Target, a DUF4430 domain-containing protein from a candidate division KSB1 bacterium: MTIRHTRLKWFLSLFFVLLGWSFTAAQTANEVSVTIEIFADSTNHLVATLRVPAGANAREVMDKHFKMDYADFTHRFVSGIAGFKAAAKDRKFWKLEIDGEASKVGIAEVKITKPMRLRWVMASF

Starting binder, a nanobody (VHH): QVQLQESGGGLVQPGGSLRLSCAASGSPLSSYIVGWYRQPPGKQREWVATINPDGEIDYADSVKGRFAISRDNAKNTVYLQMNDLKPEDTAVYYCNALKFSKPSWGQGTQVTVSS

Predicted complex (target, then binder):
């Protein structure tokens, strides 16, 4: 029996603030790249590379480009990404890694001040 | 890093009650998804109850109406009130605090329901 492969559907929004007259270009010179990886399981893995203003809030970037579910009304605890929900009753959670290391802060406290990789992994506990 | 310590387990007769405590240090539990899990003799660890940072609560079907999870933020403690206890509730009970990238477990507390 063939296992059906399900891929995440998402829109990659590229903000090219580098176009325009010299005056406009000076206002947009401070952009950085962020690579967002979403690993829901072995068959559902997405990678997106975006350009954002330096200092952009990472939660706002995630909210803009992905369907996000939160376990709290202040949106500090991610419980779902792109329709893949992590339920504590199933002993699953969305683990955030920043440049290959487990994050010590929540997504709302991450500022994109330099090129970086945000990797989300559906993990067991 | 949050550290968890369960207490309140013991031996109780069927129909009795116990209150388990999960006391935390190092970080406020109000920012975690906190859950109770149990491991009956010879079985896998199973989910019992969860309380979210917003105070939203969920229970396993087997304990609904008998167990109540609650949180006291001032004491940084989560409780499991267990009423109408049955022999099948016999297990080691574990507290778990879940946040961004570091799930944390307590050491467990034994609950034994026996005549």
């Amino acid at each position: 029996m063939t296992i059906r492969h399900t891929r995440l559907k998402w829109f990659l929004s590229l903000f090219f603030v580098l176009l325009g007259w010299s005056f406009t270009a000076a206002q947009t010179a401070n952009e950085v790249s962020v690579t967002i990886e979403i690993f829901a399981d072995s068959t559902n893995h997405l990678v997106a590379t975006l350009r954002v203003p330096a200092g952009a809030n990472a939660r706002e970037v995630m909210d803009k480009h992905f369907k996000m579910d939160y376990a709290d009304f202040t949106h500090r605890f991610v419980s779902g990404i792109a329709g893949f929900k992590a339920a504590a009753k199933d002993r699953k959670f969305w683990k955030l890694e920043i440049d290959g290391e487990a994050s010590k802060v929540g997504i709302a406290e991450v500022k994109i001040t330099k090129p970086m990789r945000l990797r989300w992994v559906m993990a067991s506990f | 890093q949050v550290q968890l310590q369960e207490s309140g387990g013991g031996l109780v007769q069927p129909g009795g009650s116990l209150r388990l405590s999960c006391a935390a240090s190092g970080s406020p539990l109000s920012s975690y998804i906190v859950g109770w899990y149990r491991q009956p003799p010879g079985k896998q660890r199973e989910w019992v109850a969860t309380i979210n940072p917003d105070g939203e609560i969920d229970y396993a079907d087997s304990v609904k109406g008998r167990f109540a999870i609650s949180r006291d933020n001032a004491k940084n403690t989560v409780y499991l009130q267990m009423n109408d206890l049955k022999p099948e509730d016999t297990a080691v009970y574990y507290c778990n605090a879940l946040k961004f990238s570091k799930p944390s477990w307590g050491q467990g507390t034994q609950v034994t329901v026996s005549s």

The site on the target combines a loop running from Ala71 to Phe77, helical Ala88 and Lys89, nearby Arg91, a strand from Phe93 to Leu96, a loop from Ser103 to Gly106, and the terminal Phe125. The binder meets it with all three CDRs and part of its framework. Numbering is sequential along each chain and follows no antibody scheme. Every structure and outcome here is a prediction, and none rests on a binding measurement. Each variant is compared with the parent sequence, meaning the best design up to that point.

T50G+K102V edits two binder residues at the margin of the interface: Thr50 in CDR2 grazes the target's Ala88, and Lys102 in CDR3 grazes its Phe93. The variant scores far below the parent sequence. It has no reliable pose, so there are no new contacts to read. Glycine may loosen the strand leading into CDR2, but the two edits cannot be separated.

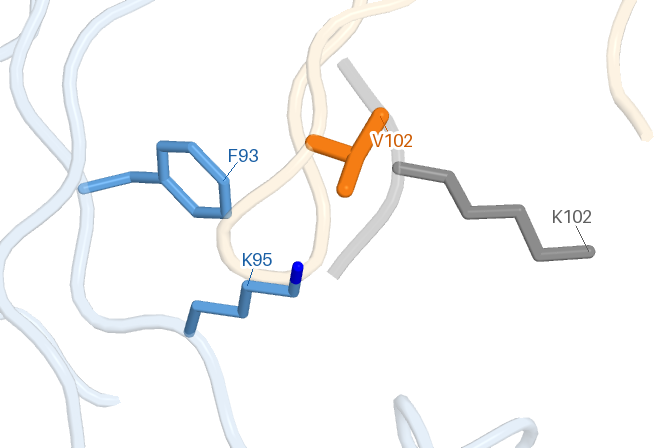
K102V laid onto the parent's pose near target Phe93 and Lys95, with the old side chain gray, the new one orange and target residues blue. These views use one predicted model apiece and draw its polar contacts as dashes; the text follows the consensus of the predictions, so the two can differ.

L98I+F100Y changes CDR3, where Leu98 rests against the target's Phe77, Phe93 and Phe125, and Phe100 lies on its Val105 and Gly106. This pair scores about level with the parent sequence, which stays. Ile98 gives up Phe77, while Tyr100 adds packing against the target's Lys104 and a hydrogen bond to its backbone. A loss and a gain may be cancelling.

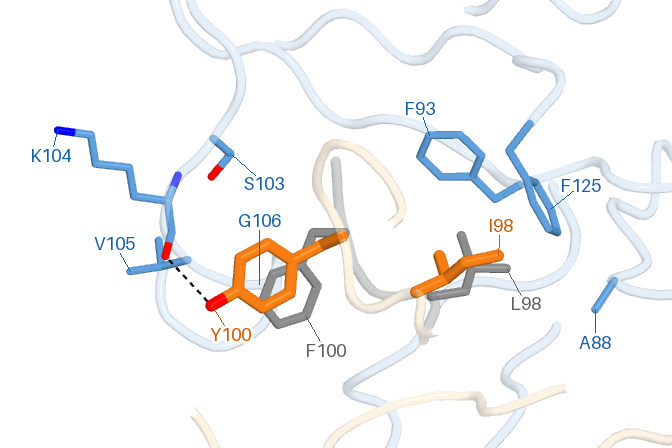
L98I+F100Y with target Phe93, Lys104, Val105, Gly106 and Phe125.

In S31R+D54V, the outgoing Ser31 of CDR1 only brushes the target's Phe77. Asp54 of CDR2 packs against the target's Asp72 and Phe73 and hydrogen-bonds to the Phe73 backbone, despite the like charge of Asp72 close by. The variant scores below the parent sequence. Arg31 remains peripheral, and Val54 keeps only the packing on Phe73. Losing the hydrogen bond may cost more than removing the charge repays, though the arginine could contribute.

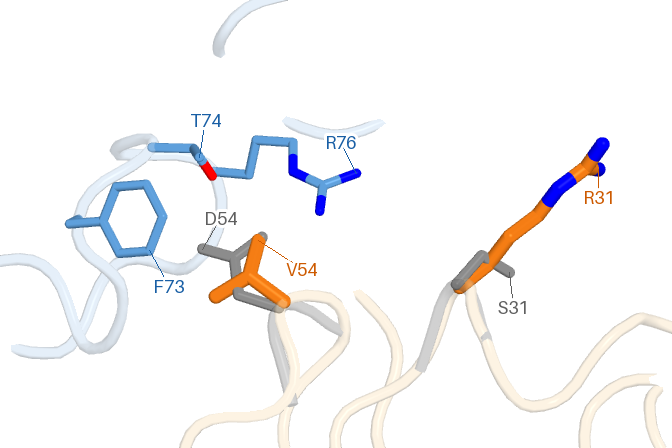
S31R+D54V near target Phe73, Thr74 and Arg76, with the old binder laid onto the new pose.

D54G+N96R removes that same aspartate side chain and replaces the binder's Asn96, which sits in CDR3 against the target's Phe125. The result scores far below the parent sequence, and the complex cannot be modelled with confidence. Glycine offers no side chain to the target loop, and arginine may be too long for the space beside Phe125; either could be responsible.

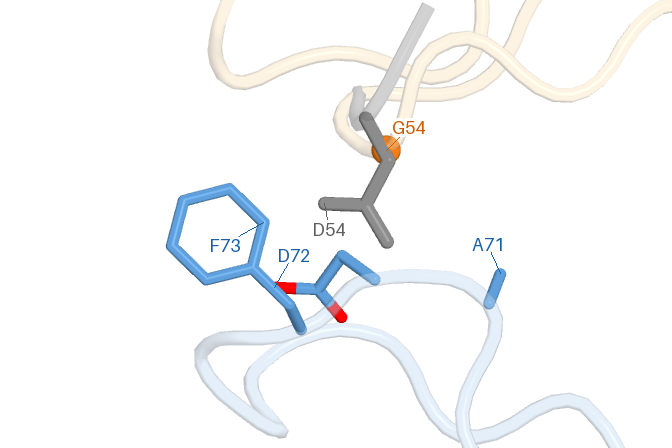
D54G beside target Ala71, Asp72 and Phe73.

S31P+L98F pairs an edit at Ser31, on the fringe of the target's Phe77, with one at Leu98, lodged among its Phe77, Phe93 and Phe125. It scores well below the parent sequence and yields no trustworthy pose. Another ring might crowd that aromatic cluster, or proline might distort CDR1.

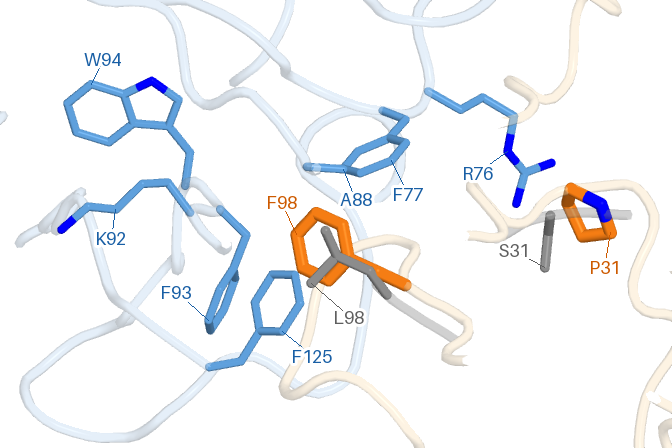
S31P+L98F with target Arg76, Phe77, Phe93 and Phe125.

D54P alters only the aspartate that lies against the target's Asp72 and bonds to its Phe73 backbone. This variant scores below the parent sequence. Pro54 still packs on both residues, but the hydrogen bond is gone. Packing alone seems insufficient here, even with the like charge removed, and proline may also constrain the CDR2 turn.

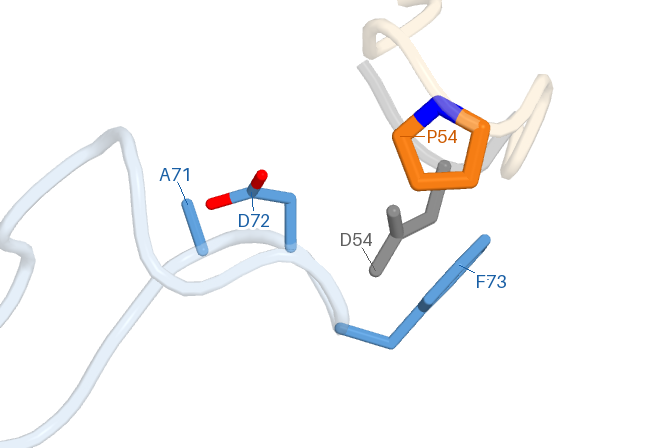
D54P beside target Ala71, Asp72 and Phe73.

D54Y puts a large aromatic residue in place of Asp54, the partner of the target's Asp72 and Phe73. It too scores below the parent sequence. Tyr54 keeps that packing, extends it to the target's Thr74, and hydrogen-bonds to its Thr74 and Arg76. However, the bond to the Phe73 backbone disappears, and the binder's Lys99 leaves the target's Phe77. The new contacts apparently do not make up for the original close fit.

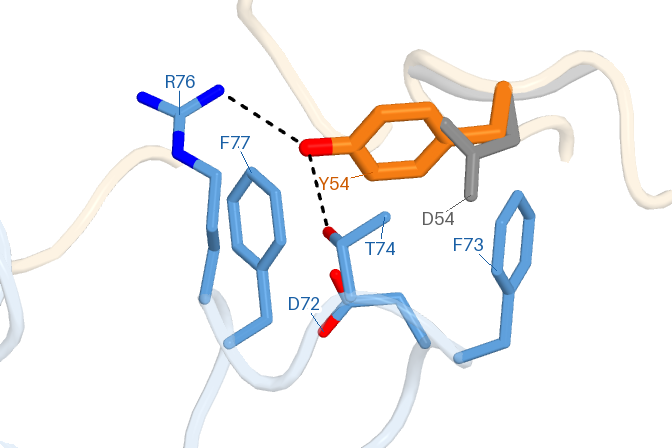
D54Y with target Asp72, Phe73, Thr74, Arg76 and Phe77, the old binder laid onto the new pose.

T50F enlarges the binder's Thr50, which makes only glancing contact with the target's Ala88. The variant scores far below the parent sequence, and no dependable pose emerges. A lightly touching residue need not have free space around it: a phenyl ring here probably obstructs the approach of the target's helix.

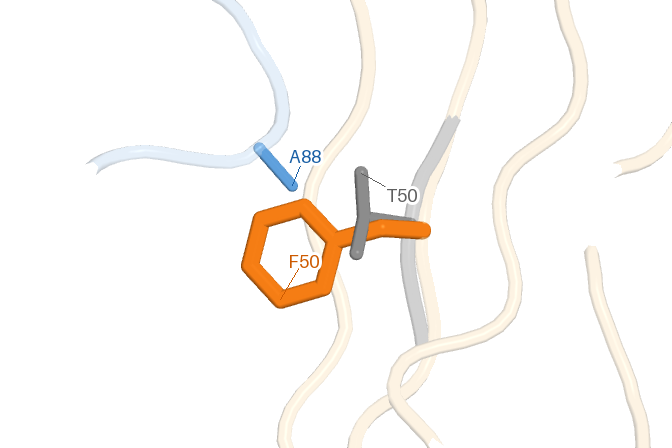
T50F laid onto the parent's pose near target Ala88.

I33D introduces a charge in CDR1, where Ile33 packs against the target's Phe77. The edit scores below the parent sequence. Asp33 still touches the ring, but the binder's Lys99 no longer does. A carboxylate is likely a poor partner for this nonpolar surface, since it sheds water without finding a compensating charge.

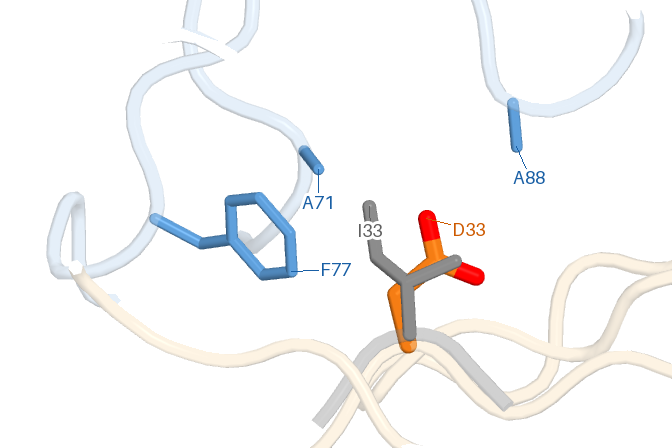
I33D with target Ala71, Phe77 and Ala88.

K99Y replaces the CDR3 lysine that also lies against the target's Phe77. This variant scores above the parent sequence and takes its place. Tyr99 only skims the target's Arg76 and Phe77, so direct contacts do not explain the gain. Removing a positive charge near Arg76 may help, as may an effect on the shape of CDR3.

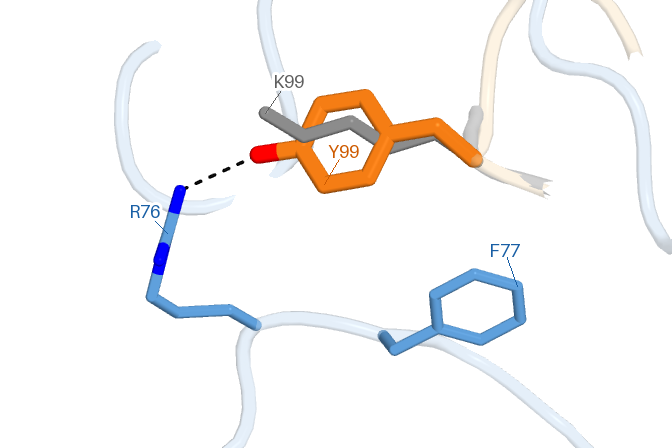
K99Y beside target Arg76 and Phe77.

F100I, made with Tyr99 now in place, swaps the binder ring lying on the target's Val105 and Gly106 for a branched aliphatic side chain. It scores neither clearly above nor below the parent sequence and is not carried forward. Ile100 covers the same residues, suggesting that this patch accepts nonpolar bulk of more than one shape.

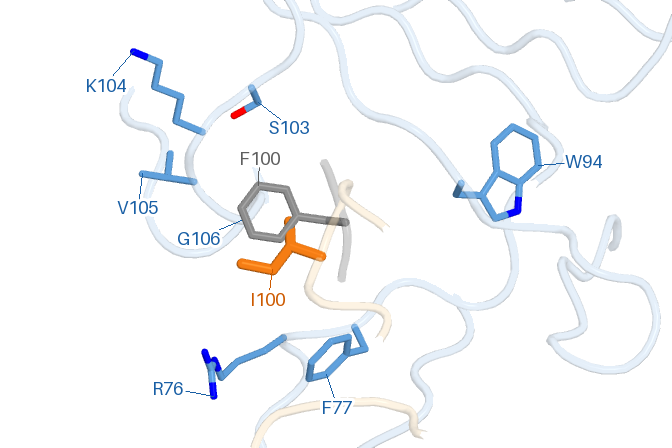
F100I with target Ser103, Lys104, Val105 and Gly106.

P53L+K102T changes Pro53 in CDR2, which packs on the target's Asp72, along with Lys102, which barely reaches its Phe93. Together the edits score above the parent sequence, and both are kept. Leu53 holds on to Asp72 and also reaches the target's Phe77, while Thr102 stays marginal. Extra nonpolar cover for Phe77 is a plausible cause, but so is removing a lysine near a lysine-rich part of the target, and neither edit is tested alone.

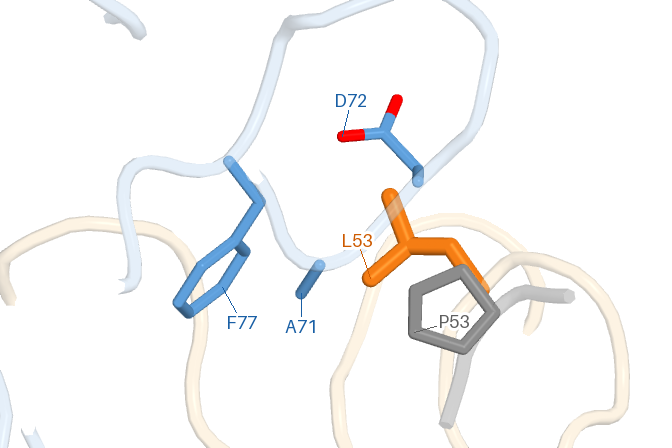
P53L with target Ala71, Asp72 and Phe77.

L98V shortens Leu98, which in the current parent sequence packs on the target's Phe77 and Phe93. The variant scores far below that parent. Val98 keeps both contacts and adds the target's Phe125, but the rest of CDR3 rearranges. The binder's Tyr99 moves onto the target's Arg76 and Phe77, where the binder's Phe100 had by now settled. A hydrogen bond from binder Ser101 to the target's Leu96 backbone gives way to one from the Phe100 backbone. Leucine's length and shape may therefore set how the whole loop sits.

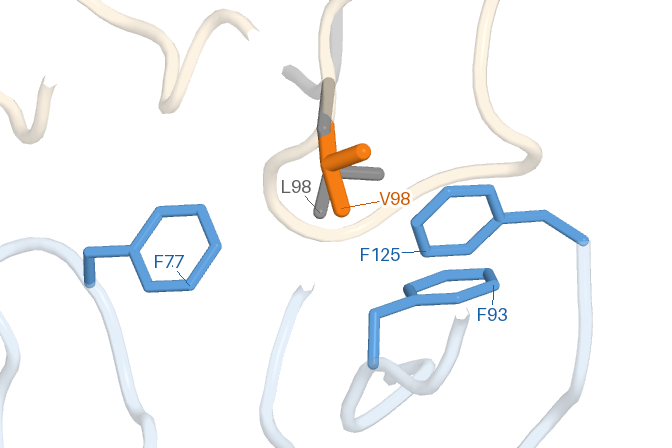
L98V among target Phe77, Phe93 and Phe125.

N52L replaces the CDR2 asparagine that hydrogen-bonds to the backbone of the target's Ala71. It scores below the parent sequence. Leu52 hardly contacts Ala71, and the binder's Asp54 loses both its packing on the target's Asp72 and its bond to the Phe73 backbone. Asn52 appears to hold CDR2 in register with this loop, which a nonpolar side chain of similar size cannot do.

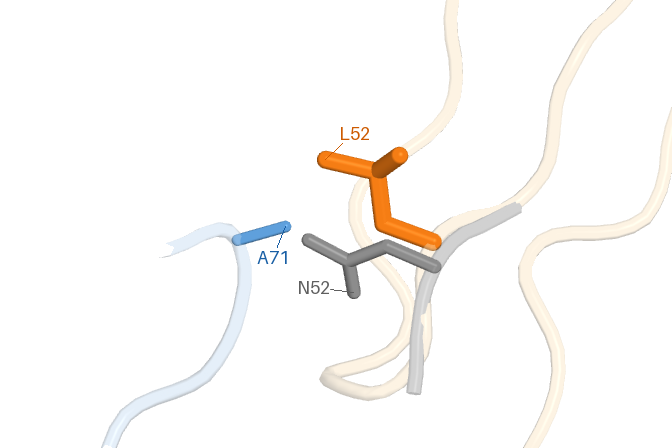
N52L beside target Ala71.

D54E lengthens Asp54 by one methylene while keeping its charge, at the spot where it meets the target's Asp72 and bonds to the Phe73 backbone. The variant scores below the parent sequence. Glu54 retains the packing and the hydrogen bond, so the contacts offer no explanation. Together with the other edits at this position, it suggests that aspartate's short reach matters as well as its ability to bond.

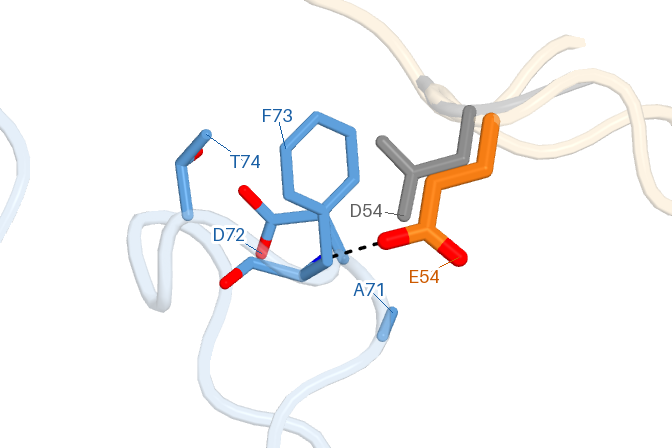
D54E with target Ala71, Asp72, Phe73 and Thr74.

F100Y adds a hydroxyl to the binder's Phe100, which now spans the target's Arg76, Phe77, Val105 and Gly106. This edit scores above the parent sequence and is carried forward. Tyr100 packs on the same residues with no new hydrogen bond, leaving the reason uncertain; a polar tip may suit a partly exposed spot beside Arg76. The same edit earlier brought no net gain, but it then came with L98I and in a different parent sequence.

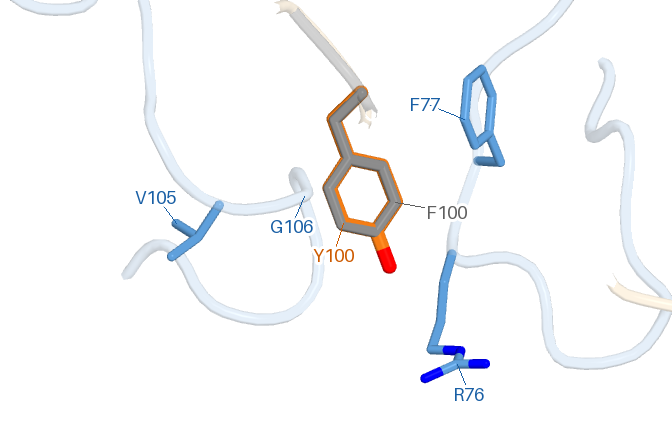
F100Y with target Arg76, Phe77, Val105 and Gly106.

N52R places a long, charged side chain where the binder's Asn52 bonds to the target's Ala71 backbone. The variant scores far below the parent sequence. Arg52 only grazes Ala71, and the binder's Asp54 again loses its hold on the target's Asp72 and the Phe73 backbone. Arginine can donate hydrogen bonds, but it is probably too long to replace this one. As with leucine, the disruption spreads to a neighbour.

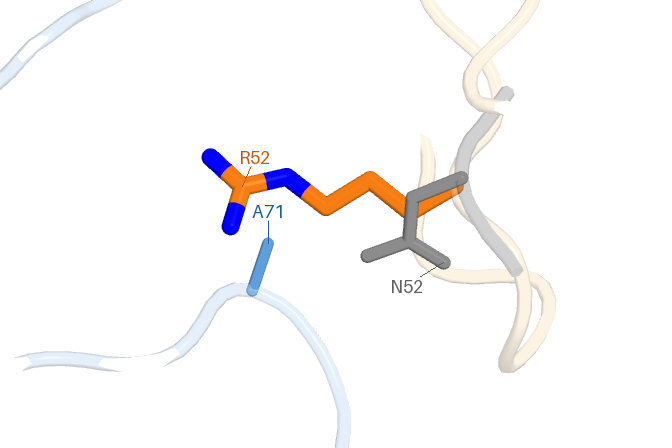
N52R beside target Ala71.

I33F+L98I edits two binder residues around the target's Phe77: Ile33 packs on it, and Leu98 bridges it and Phe93. The pair scores below the parent sequence. Phe33 reaches further, to the target's Ala71 and Ala88, Ile98 adds its Phe125, and the binder's Arg45 gains a backbone hydrogen bond with its Arg91. Meanwhile binder Tyr100 leaves the target's Arg76 and Phe77 for Ser103 and the Lys104 backbone, and binder Ser101 comes off the target's Lys95. The shift of residue 100 recalls L98V and may outweigh the added contacts, though either edit could cause it.

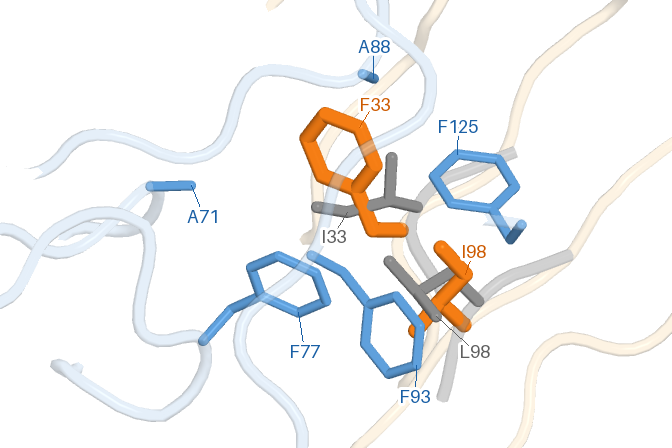
I33F+L98I with target Ala71, Phe77, Ala88, Phe93 and Phe125.

The best design overall carries P53L+K99Y+F100Y+K102T. It scores far above the starting binder, and its interface is predicted with confidence.

Final binder: QVQLQESGGGLVQPGGSLRLSCAASGSPLSSYIVGWYRQPPGKQREWVATINLDGEIDYADSVKGRFAISRDNAKNTVYLQMNDLKPEDTAVYYCNALYYSTPSWGQGTQVTVSS

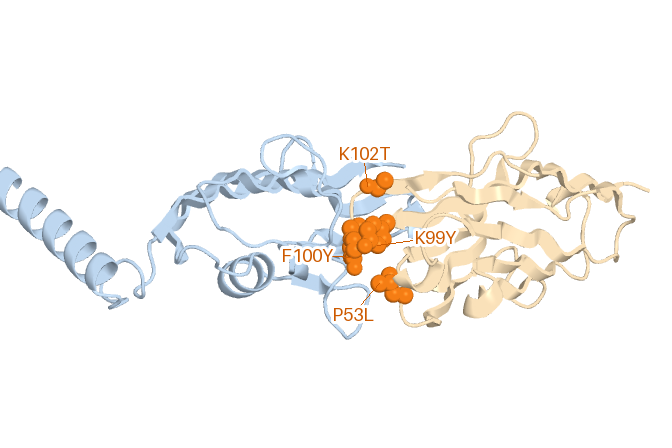
The whole final complex, with the target pale blue, the binder pale orange and the side chains that differ from the start as orange spheres.

The predictions favor a binder that covers the target's exposed aromatic residues with well-fitted, mostly nonpolar side chains. Binder Ile33, Leu53, Leu98 and Tyr100 surround the target's Phe77, and Leu98 and Pro103 cover its Phe93. The target's Phe125 meets binder Tyr37, Asn96, Pro103 and Trp105. Leucine is the preferred residue at binder position 98. Tyrosine is favored at 99, despite little direct contact, and at 100, where it reaches from the target's Arg76 to Val105 and Gly106. Leu53 and Thr102 are supported only as a pair.

The target's exposed backbone calls for short polar partners on the binder: Asn52 for Ala71, Asp54 for Phe73 and Ser101 for Leu96. Asp54 is favored over every replacement tried, even with the target's Asp72 nearby. In the framework, Tyr37 bonds to the target's Ala88 backbone, Trp47 packs on its Lys89 and Arg45 lies against its like-charged Arg91, although no variant tests these positions or Ser101.

The predictions argue against a bulky ring at binder position 50, an acidic residue at 33, valine at 98, and longer or nonpolar replacements at 52 and 54. They also give little reward for added contacts that come with CDR2 slipping off the target's backbone or residue 100 moving away from the target's Arg76 and Phe77.